# Side-chain replacements in a minibinder against archaeal prefoldin subunit beta

The only tyrosine in the target, prefoldin subunit beta from Archaea, sits on a strand whose backbone can pair with a strand of a binder. Beside it, helices present a mixture of hydrophobic and charged side chains. All structures and binding effects described here were computed, and none was measured.

Target sequence: MAHMEKDTEDKLSQLQLVEQNLQSFLLQKQNLQMQLMEVESALTEIDKTENAYRIIGSLMVAARKDELKKELKSKQEMLNMRINSVEKQEDKLREKASKMQSEVLEQMKGK

Starting minibinder, 67 residues: GSPATARRTARVPRSEAFATLERWMRELGEDEPDAPFGDAYAFLNPDPESPDGLIVRVTLFAFRRLP

The predicted pose of the binder on its target:
């Protein structure tokens, strides 16, 4: 009795790798979302602050609030774009995984 | 994985604000070799509970962005 062909076993192994990649994208998205929350918090706070500084290496450089706000808004936009990109990659990989699962099921039923 | 941000905050007298920030930047910036440093910012806000005090906040973002 043959429970599984080598080709089917290879596809199952590839599915495991796809699932690991999906987990990696989820963690990446969570990190980006945490950064976005901190950027939004900083944008709320900057209007109230007396002094703001940009940190370059070990050096603290006084920053104009209007310039720093512009930098933070740019970072906010970039983080949103990255989150959207990761979500699109997740969708493509889920579609790939769904197709591979269907192929494996069909191979196992035909055997 | 790498933390997404690192943050410190404290209430300090105005005379201690810069020393506090410099100490935190040293601790946060050079003690995390596995978390790539991105941009970092510091804010000094008046402390509503202390007329001569500040609330000091430092935030580091884990990913560095190219200009």
């Amino acid at each position: 009795m043959a429970h599984m062909e080598k080709d089917t076993e290879d596809k199952l192994s590839q599915l495991q790798l796809v699932e690991q990649n999906l987990q990696s994208f989820l963690l990446q998205k969570q990190n980006l979302q945490m950064q976005l929350m901190e950027v939004e918090s900083a944008l709320t706070e900057i209007d109230k602050t007396e002094n703001a500084y940009r940190i370059i290496g070990s050096l603290m450089v006084a920053a104009r609030k209007d310039e720093l706000k512009k930098e933070l808004k740019s970072k906010q936009e970039m983080l949103n774009m990255r989150i959207n990109s990761v979500e699109k990659q997740e969708d493509k990989l889920r579609e790939k995984a769904s197709k591979m699962q269907s192929e494996v099921l069909e191979q196992m039923k035909g055997k | 994985g790498s933390p997404a941000t690192a943050r410190r905050t404290a209430r300090v007298p105005r005379s201690e604000a810069f020393a506090t920030l410099e100490r935190w930047m040293r601790e946060l910036g050079e003690d995390e070799p596995d978390a790539p440093f991105g941009d970092a910012y510091a804010f000094l806000n008046p402390d509503p509970e202390s007329p001569d005090g500040l609330i000091v906040r430092v935030t580091l973002f884990a990913f560095r962005r190219l200009p």

In the starting model, binder A40, A42 and L44 on strand 2 formed backbone hydrogen bonds with target I55, Y53 and N51, respectively. Binder helix 1 covered target Y53, I55 and M60, while strands 1 and 3 lay against the target helix around Q35 and E38. Each trial made one replacement in the parent sequence, meaning the best design up to that point, and was compared with it.

Trial 1. The predicted effect of R65K was that binding became neither stronger nor weaker. Neither arginine nor lysine at this binder loop position held a lasting contact with the target, and the exchange preserved the positive charge. The parent sequence stayed as it was.

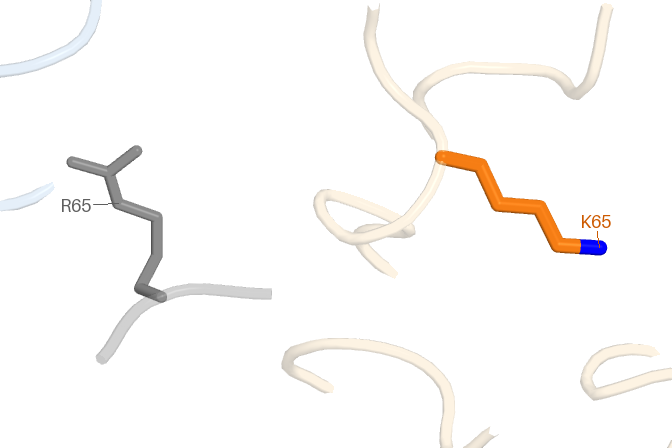
Binder R65K, with the old side chain in gray and the new in orange; target residues, blue in close-ups, are too distant to appear here. The close-ups each come from a single predicted structure, whose polar contacts are dashed; the discussion ignores those that don't recur across predictions.

Trial 2. Scoring A42L suggested poorer predicted binding to the target. Binder A42 on strand 2 had paired its backbone with target Y53 and rested against that residue, whereas the leucine variant could not be placed reliably on the target. A larger side chain may have kept the paired strands from closing together. Alanine was retained.

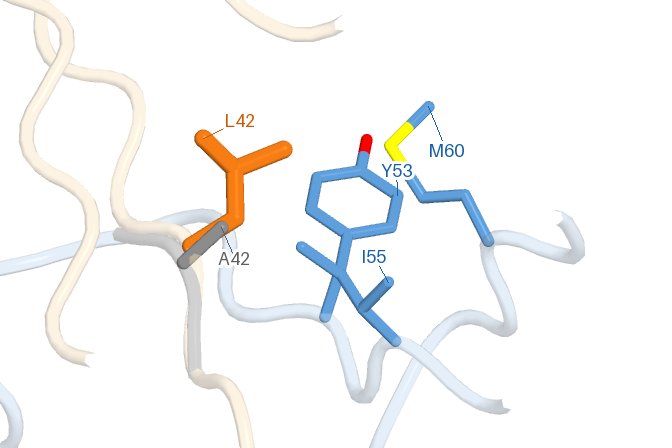
Binder A42L with target Y53, I55 and M60.

Trial 3. For binding to the target, R14K was predicted to be inconsequential. Neither positive side chain at this helix 1 position engaged the target consistently. A hydrogen bond appeared elsewhere, between binder Y41 and target E71, without evident benefit, and the replacement was set aside.

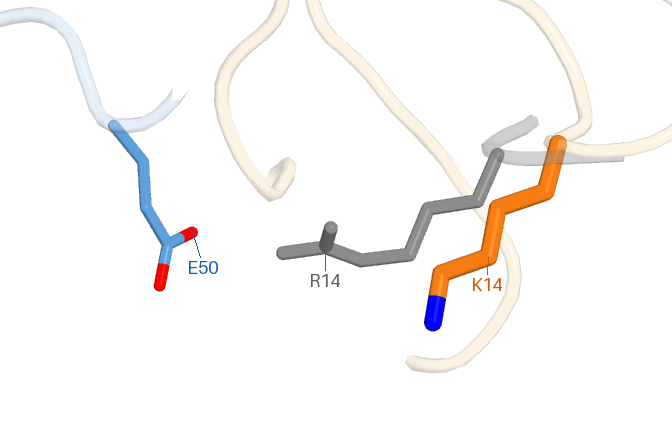
Binder R14K with target E50.

Trial 4. Given A42I, the binder was predicted to bind the target worse. As with leucine, the model gave no trustworthy arrangement to replace alanine's backbone pairing and packing with target Y53. Since two differently branched side chains both fared badly, size was the probable obstacle. The parent sequence kept alanine.

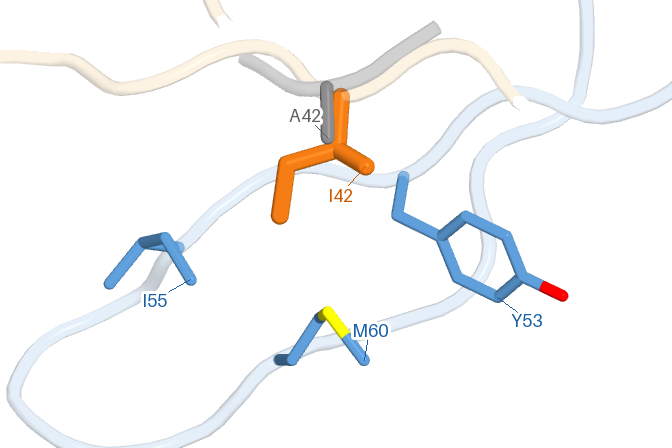
Binder A42I with target Y53, I55 and M60.

Trial 5. The R65Q variant brought no gain and no loss in predicted binding. Glutamine removed the loop residue's charge and, like arginine, found no stable partner on the target, although binder Y41 now touched target R54. Charge at position 65 seemed to matter little, and arginine stayed.

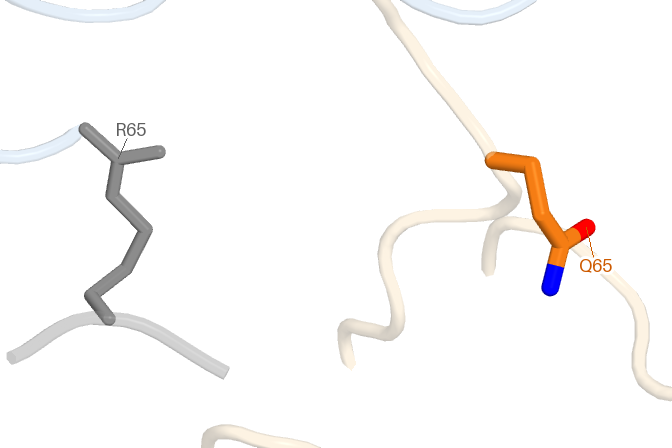
Binder R65Q, with the old binder overlaid on the new pose and no target residue near enough to draw.

Trial 6. With N45S, the binder was expected to bind more tightly. Asparagine on strand 2 had hydrogen-bonded to target E45 and T49, while the shorter serine only grazed target K48, T49 and E50. These contacts did not explain the gain, though an interface hydrogen bond need not repay the cost of stripping water from its partners. N45S entered the parent sequence.

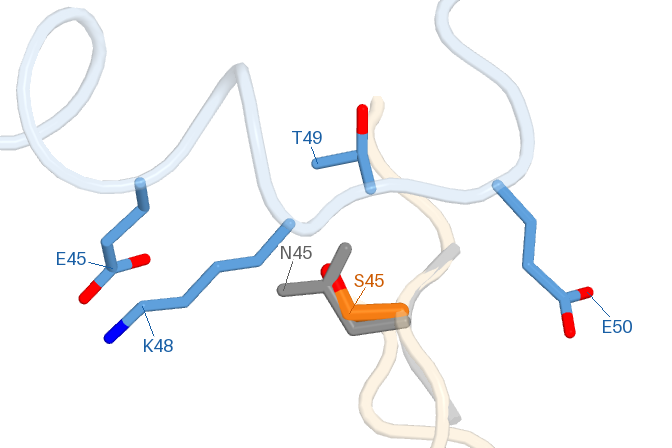
Binder N45S with target E45, K48, T49 and E50.

Trial 7. The likely effect of E30L was a gain in predicted binding strength. Glutamate in this binder loop had made no persistent contact, but leucine settled against target I55, and neighboring binder D31 came to rest on target S58. Extending the hydrophobic cover over the target's isoleucine plausibly supplied the benefit. E30L was carried forward with N45S.

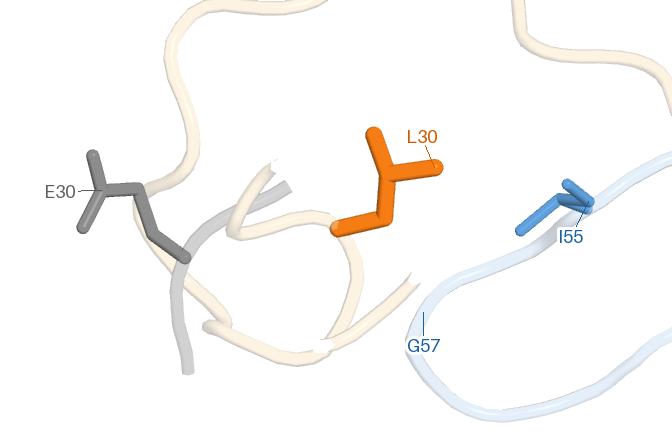
Binder E30L with target I55 and G57, the old binder overlaid on the new pose.

Trial 8. Scoring F61A suggested poorer modelled binding. Phenylalanine on strand 3 had reached across target Q35, E38, V39 and K75, whereas alanine only brushed Q35, E38 and V39. Binder A4, T5 and F43 also lost packing. An aromatic ring can lie on the carbon stems of polar side chains, and a methyl group was probably too small to fill that space. Phenylalanine stayed.

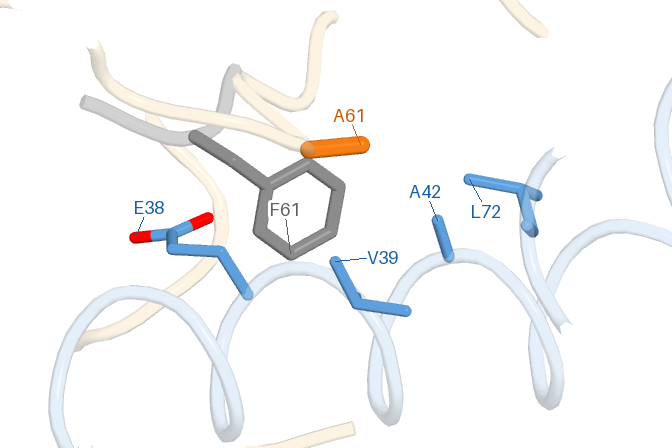
Binder F61A with target E38, V39, A42 and L72, the old binder overlaid on the new pose.

Trial 9. For predicted binding, Y41D made no appreciable difference. Tyrosine on strand 2 had leaned on target R54 and L68 and hydrogen-bonded to target E71; aspartate kept only the L68 contact. Among other shifts, binder L60 gained packing with target I55, while binder R57 lost its salt bridge to target E38. Gains and losses may have balanced, and the parent sequence was unchanged.

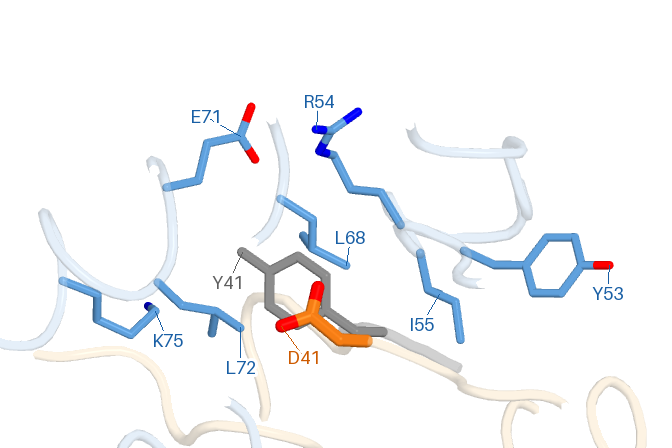
Binder Y41D with nearby target residues, including R54, L68, E71 and L72.

Trial 10. Given F43L, the binder was predicted to bind the target no differently. Phenylalanine on strand 2 had lain among target A42, I46, T49, A52 and L68, and leucine reached only T49 and A52. A smaller hydrophobic side chain apparently sufficed here, but it offered no advantage and was not adopted.

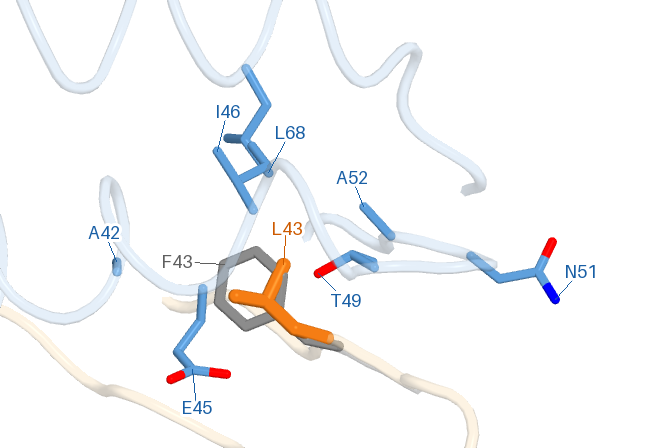
Binder F43L with nearby target residues, including A42, I46, T49, A52 and L68.

Trial 11. The V58F variant showed neither gain nor loss in modelled binding. Both valine and phenylalanine on strand 3 touched target I55, but with the ring present, binder L30 no longer did, and binder T5 and M25 also lost packing. The extra bulk may simply have exchanged one cover of I55 for another. Valine remained.

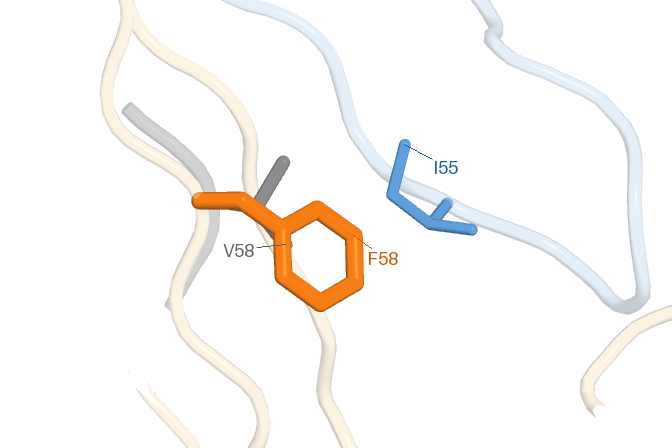
Binder V58F with target I55.

Trial 12. With R14Y, the binder was expected to bind far more tightly. In the current parent sequence, this helix 1 arginine formed a salt bridge with target E50, yet tyrosine made no lasting target contact. Elsewhere, binder Y41 met target L72, binder F43 met target E45, and binder L44 gained a backbone hydrogen bond to target T49. Binder L44 also lost packing, and binder R57 lost its salt bridge to target E38. The binder may have settled differently along strand 2, but the contacts did not account for so large a gain. R14Y joined the parent sequence.

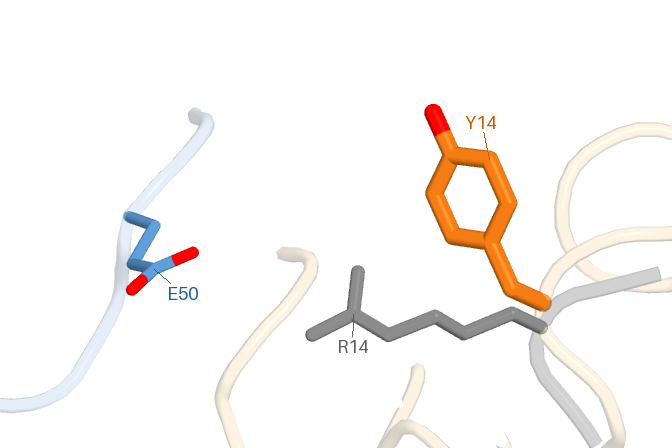
Binder R14Y with target E50.

Trial 13. The likely effect of A4L was a loss of predicted binding strength. Alanine in the loop before strand 1 had fitted against target N31 and M34, while leucine only skimmed N31. Binder F63 and R64 lost their contacts with target Q35, which suggested that the larger side chain pushed this part of the binder away from the helix. Alanine was kept.

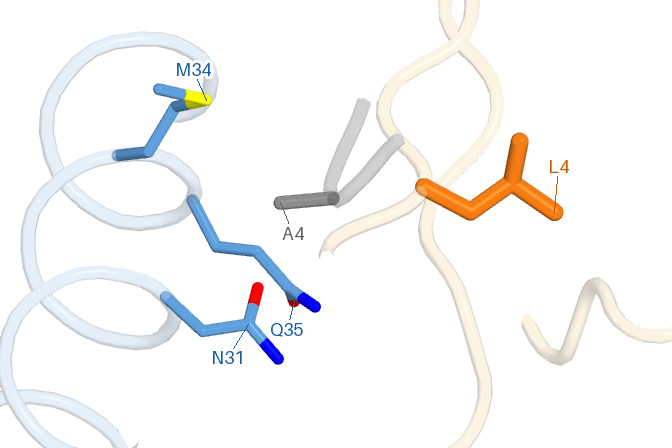
Binder A4L with target N31, M34 and Q35.

Trial 14. Scoring F43Y pointed to poorer predicted binding. The tyrosine hydrogen-bonded to target E45 but gave up phenylalanine's packing with target A42 and I46, and binder L44 lost its backbone hydrogen bond to target T49. Leucine had shed the same packing without a predicted penalty, so accommodating the polar hydroxyl was the more plausible cost. Phenylalanine stayed.

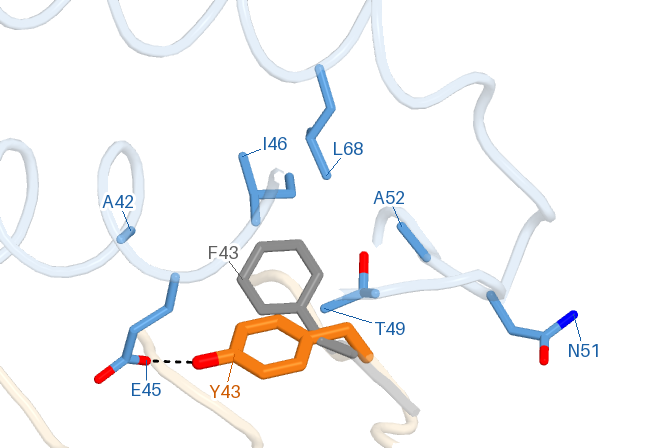
Binder F43Y with nearby target residues, including A42, E45, I46, T49 and A52.

Trial 15. For binding to the target, L66Y was predicted to be harmful. Leucine in the binder's C-terminal loop had nestled among target L32, M78 and R82, whereas tyrosine touched only R82. The rigid, polar-tipped ring seemed less suited than an aliphatic side chain to the target's leucine and methionine. The replacement was discarded.

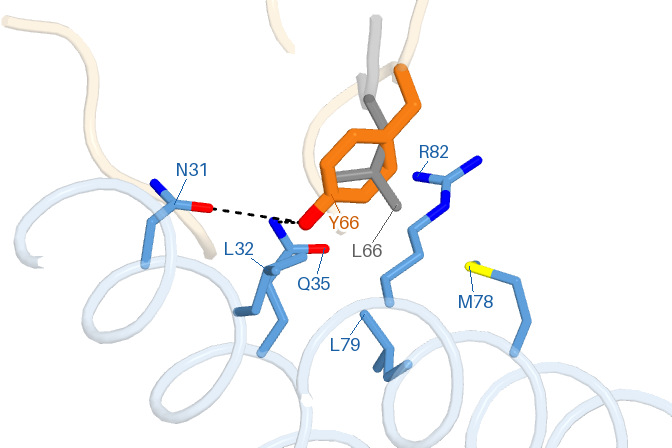
Binder L66Y with nearby target residues, including L32, M78, L79 and R82.

Trial 16. Given P46H, the binder was predicted to bind much as before. Proline in the loop after strand 2 had rested on target E50, and histidine made only glancing contact with it. That packing appeared to contribute little, and the parent sequence kept proline.

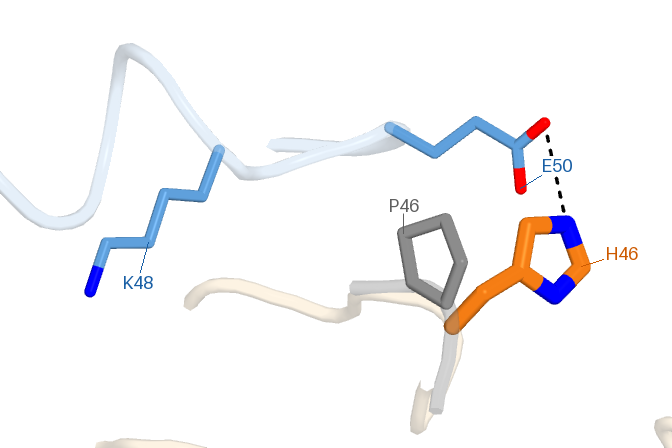
Binder P46H with target K48 and E50.

Trial 17. The L66G variant was one to drop, as it was predicted to bind the target worse. Glycine lost all of leucine's contacts with target L32, M78 and R82, and binder R7, F43 and F61 lost some packing too. Together with the tyrosine result, this suggested that covering target L32 and M78 mattered. Leucine remained.

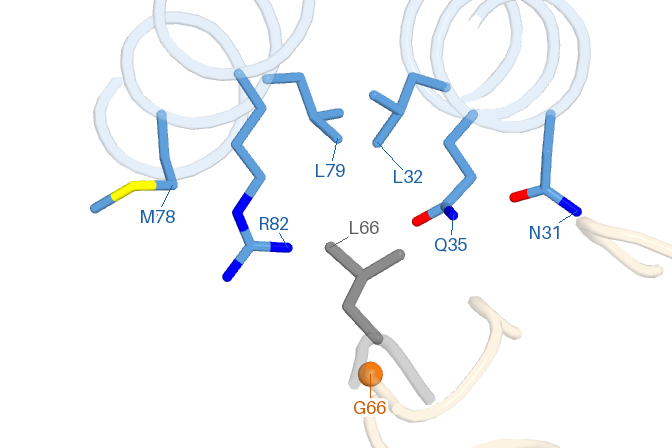
Binder L66G with nearby target residues, including L32, M78, L79 and R82.

Trial 18. With D39E, the binder was expected to bind just as tightly. Both acids on strand 2 formed a salt bridge with target K75, and the longer glutamate also lay against that lysine. A flexible lysine can presumably meet a carboxylate at either reach. Aspartate stayed.

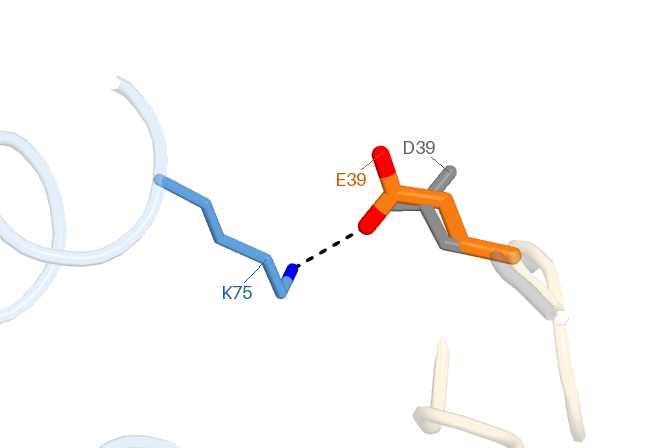
Binder D39E with target K75.

Trial 19. The likely effect of L60S was a large loss of predicted binding strength. Leucine on strand 3 had touched target I55, while serine held no target contact, and distant binder A4 lost its hold on target N31 and M34. So large an effect may mean that leucine also supported the binder's own fold, although the contacts could not establish this. The replacement was rejected.

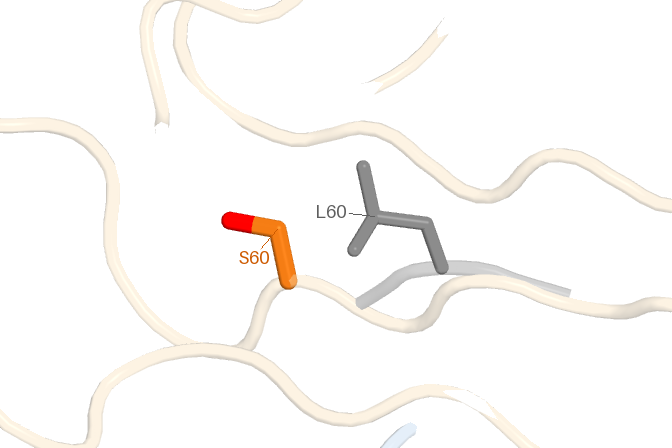
Binder L60S, with the old binder overlaid on the new pose and no target residue near enough to draw.

The best design overall came from trial 12. It combined N45S, E30L and R14Y and was predicted to bind far better than the starting minibinder.

Final sequence: GSPATARRTARVPYSEAFATLERWMRELGLDEPDAPFGDAYAFLSPDPESPDGLIVRVTLFAFRRLP

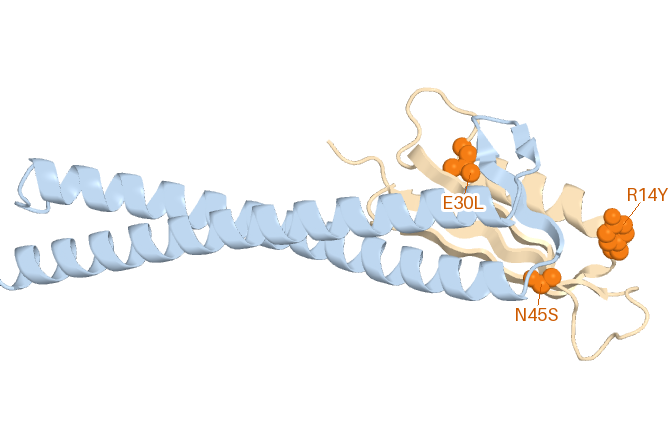
The whole final complex, with the target in pale blue, the binder in pale orange and the side chains from R14Y, E30L and N45S as orange spheres.

Against this target, the predictions favored a binder whose strand 2 paired with the target strand around Y53 through the backbones of binder A40, A42 and L44. They favored small side chains where the fit appeared close, with alanine preferred to leucine at binder positions 4 and 42, and to isoleucine at 42.

Around that pairing, they favored hydrophobic side chains: leucines at binder positions 30 and 60 against target I55, phenylalanine at 61 against the target helix near E38, and leucine at 66 against target L32 and M78. Binder position 43 accepted phenylalanine or leucine, and position 39 accepted either acid opposite target K75. Tyrosine at binder position 14 was strongly preferred and serine at 45 also helped, for reasons the contacts left unclear, while the replacements tried at 41, 46, 58 and 65 made little difference. The changes to avoid, by these predictions, were added bulk at binder positions 4 and 42, very small side chains at 60, 61 and 66, and tyrosine at 43 or 66.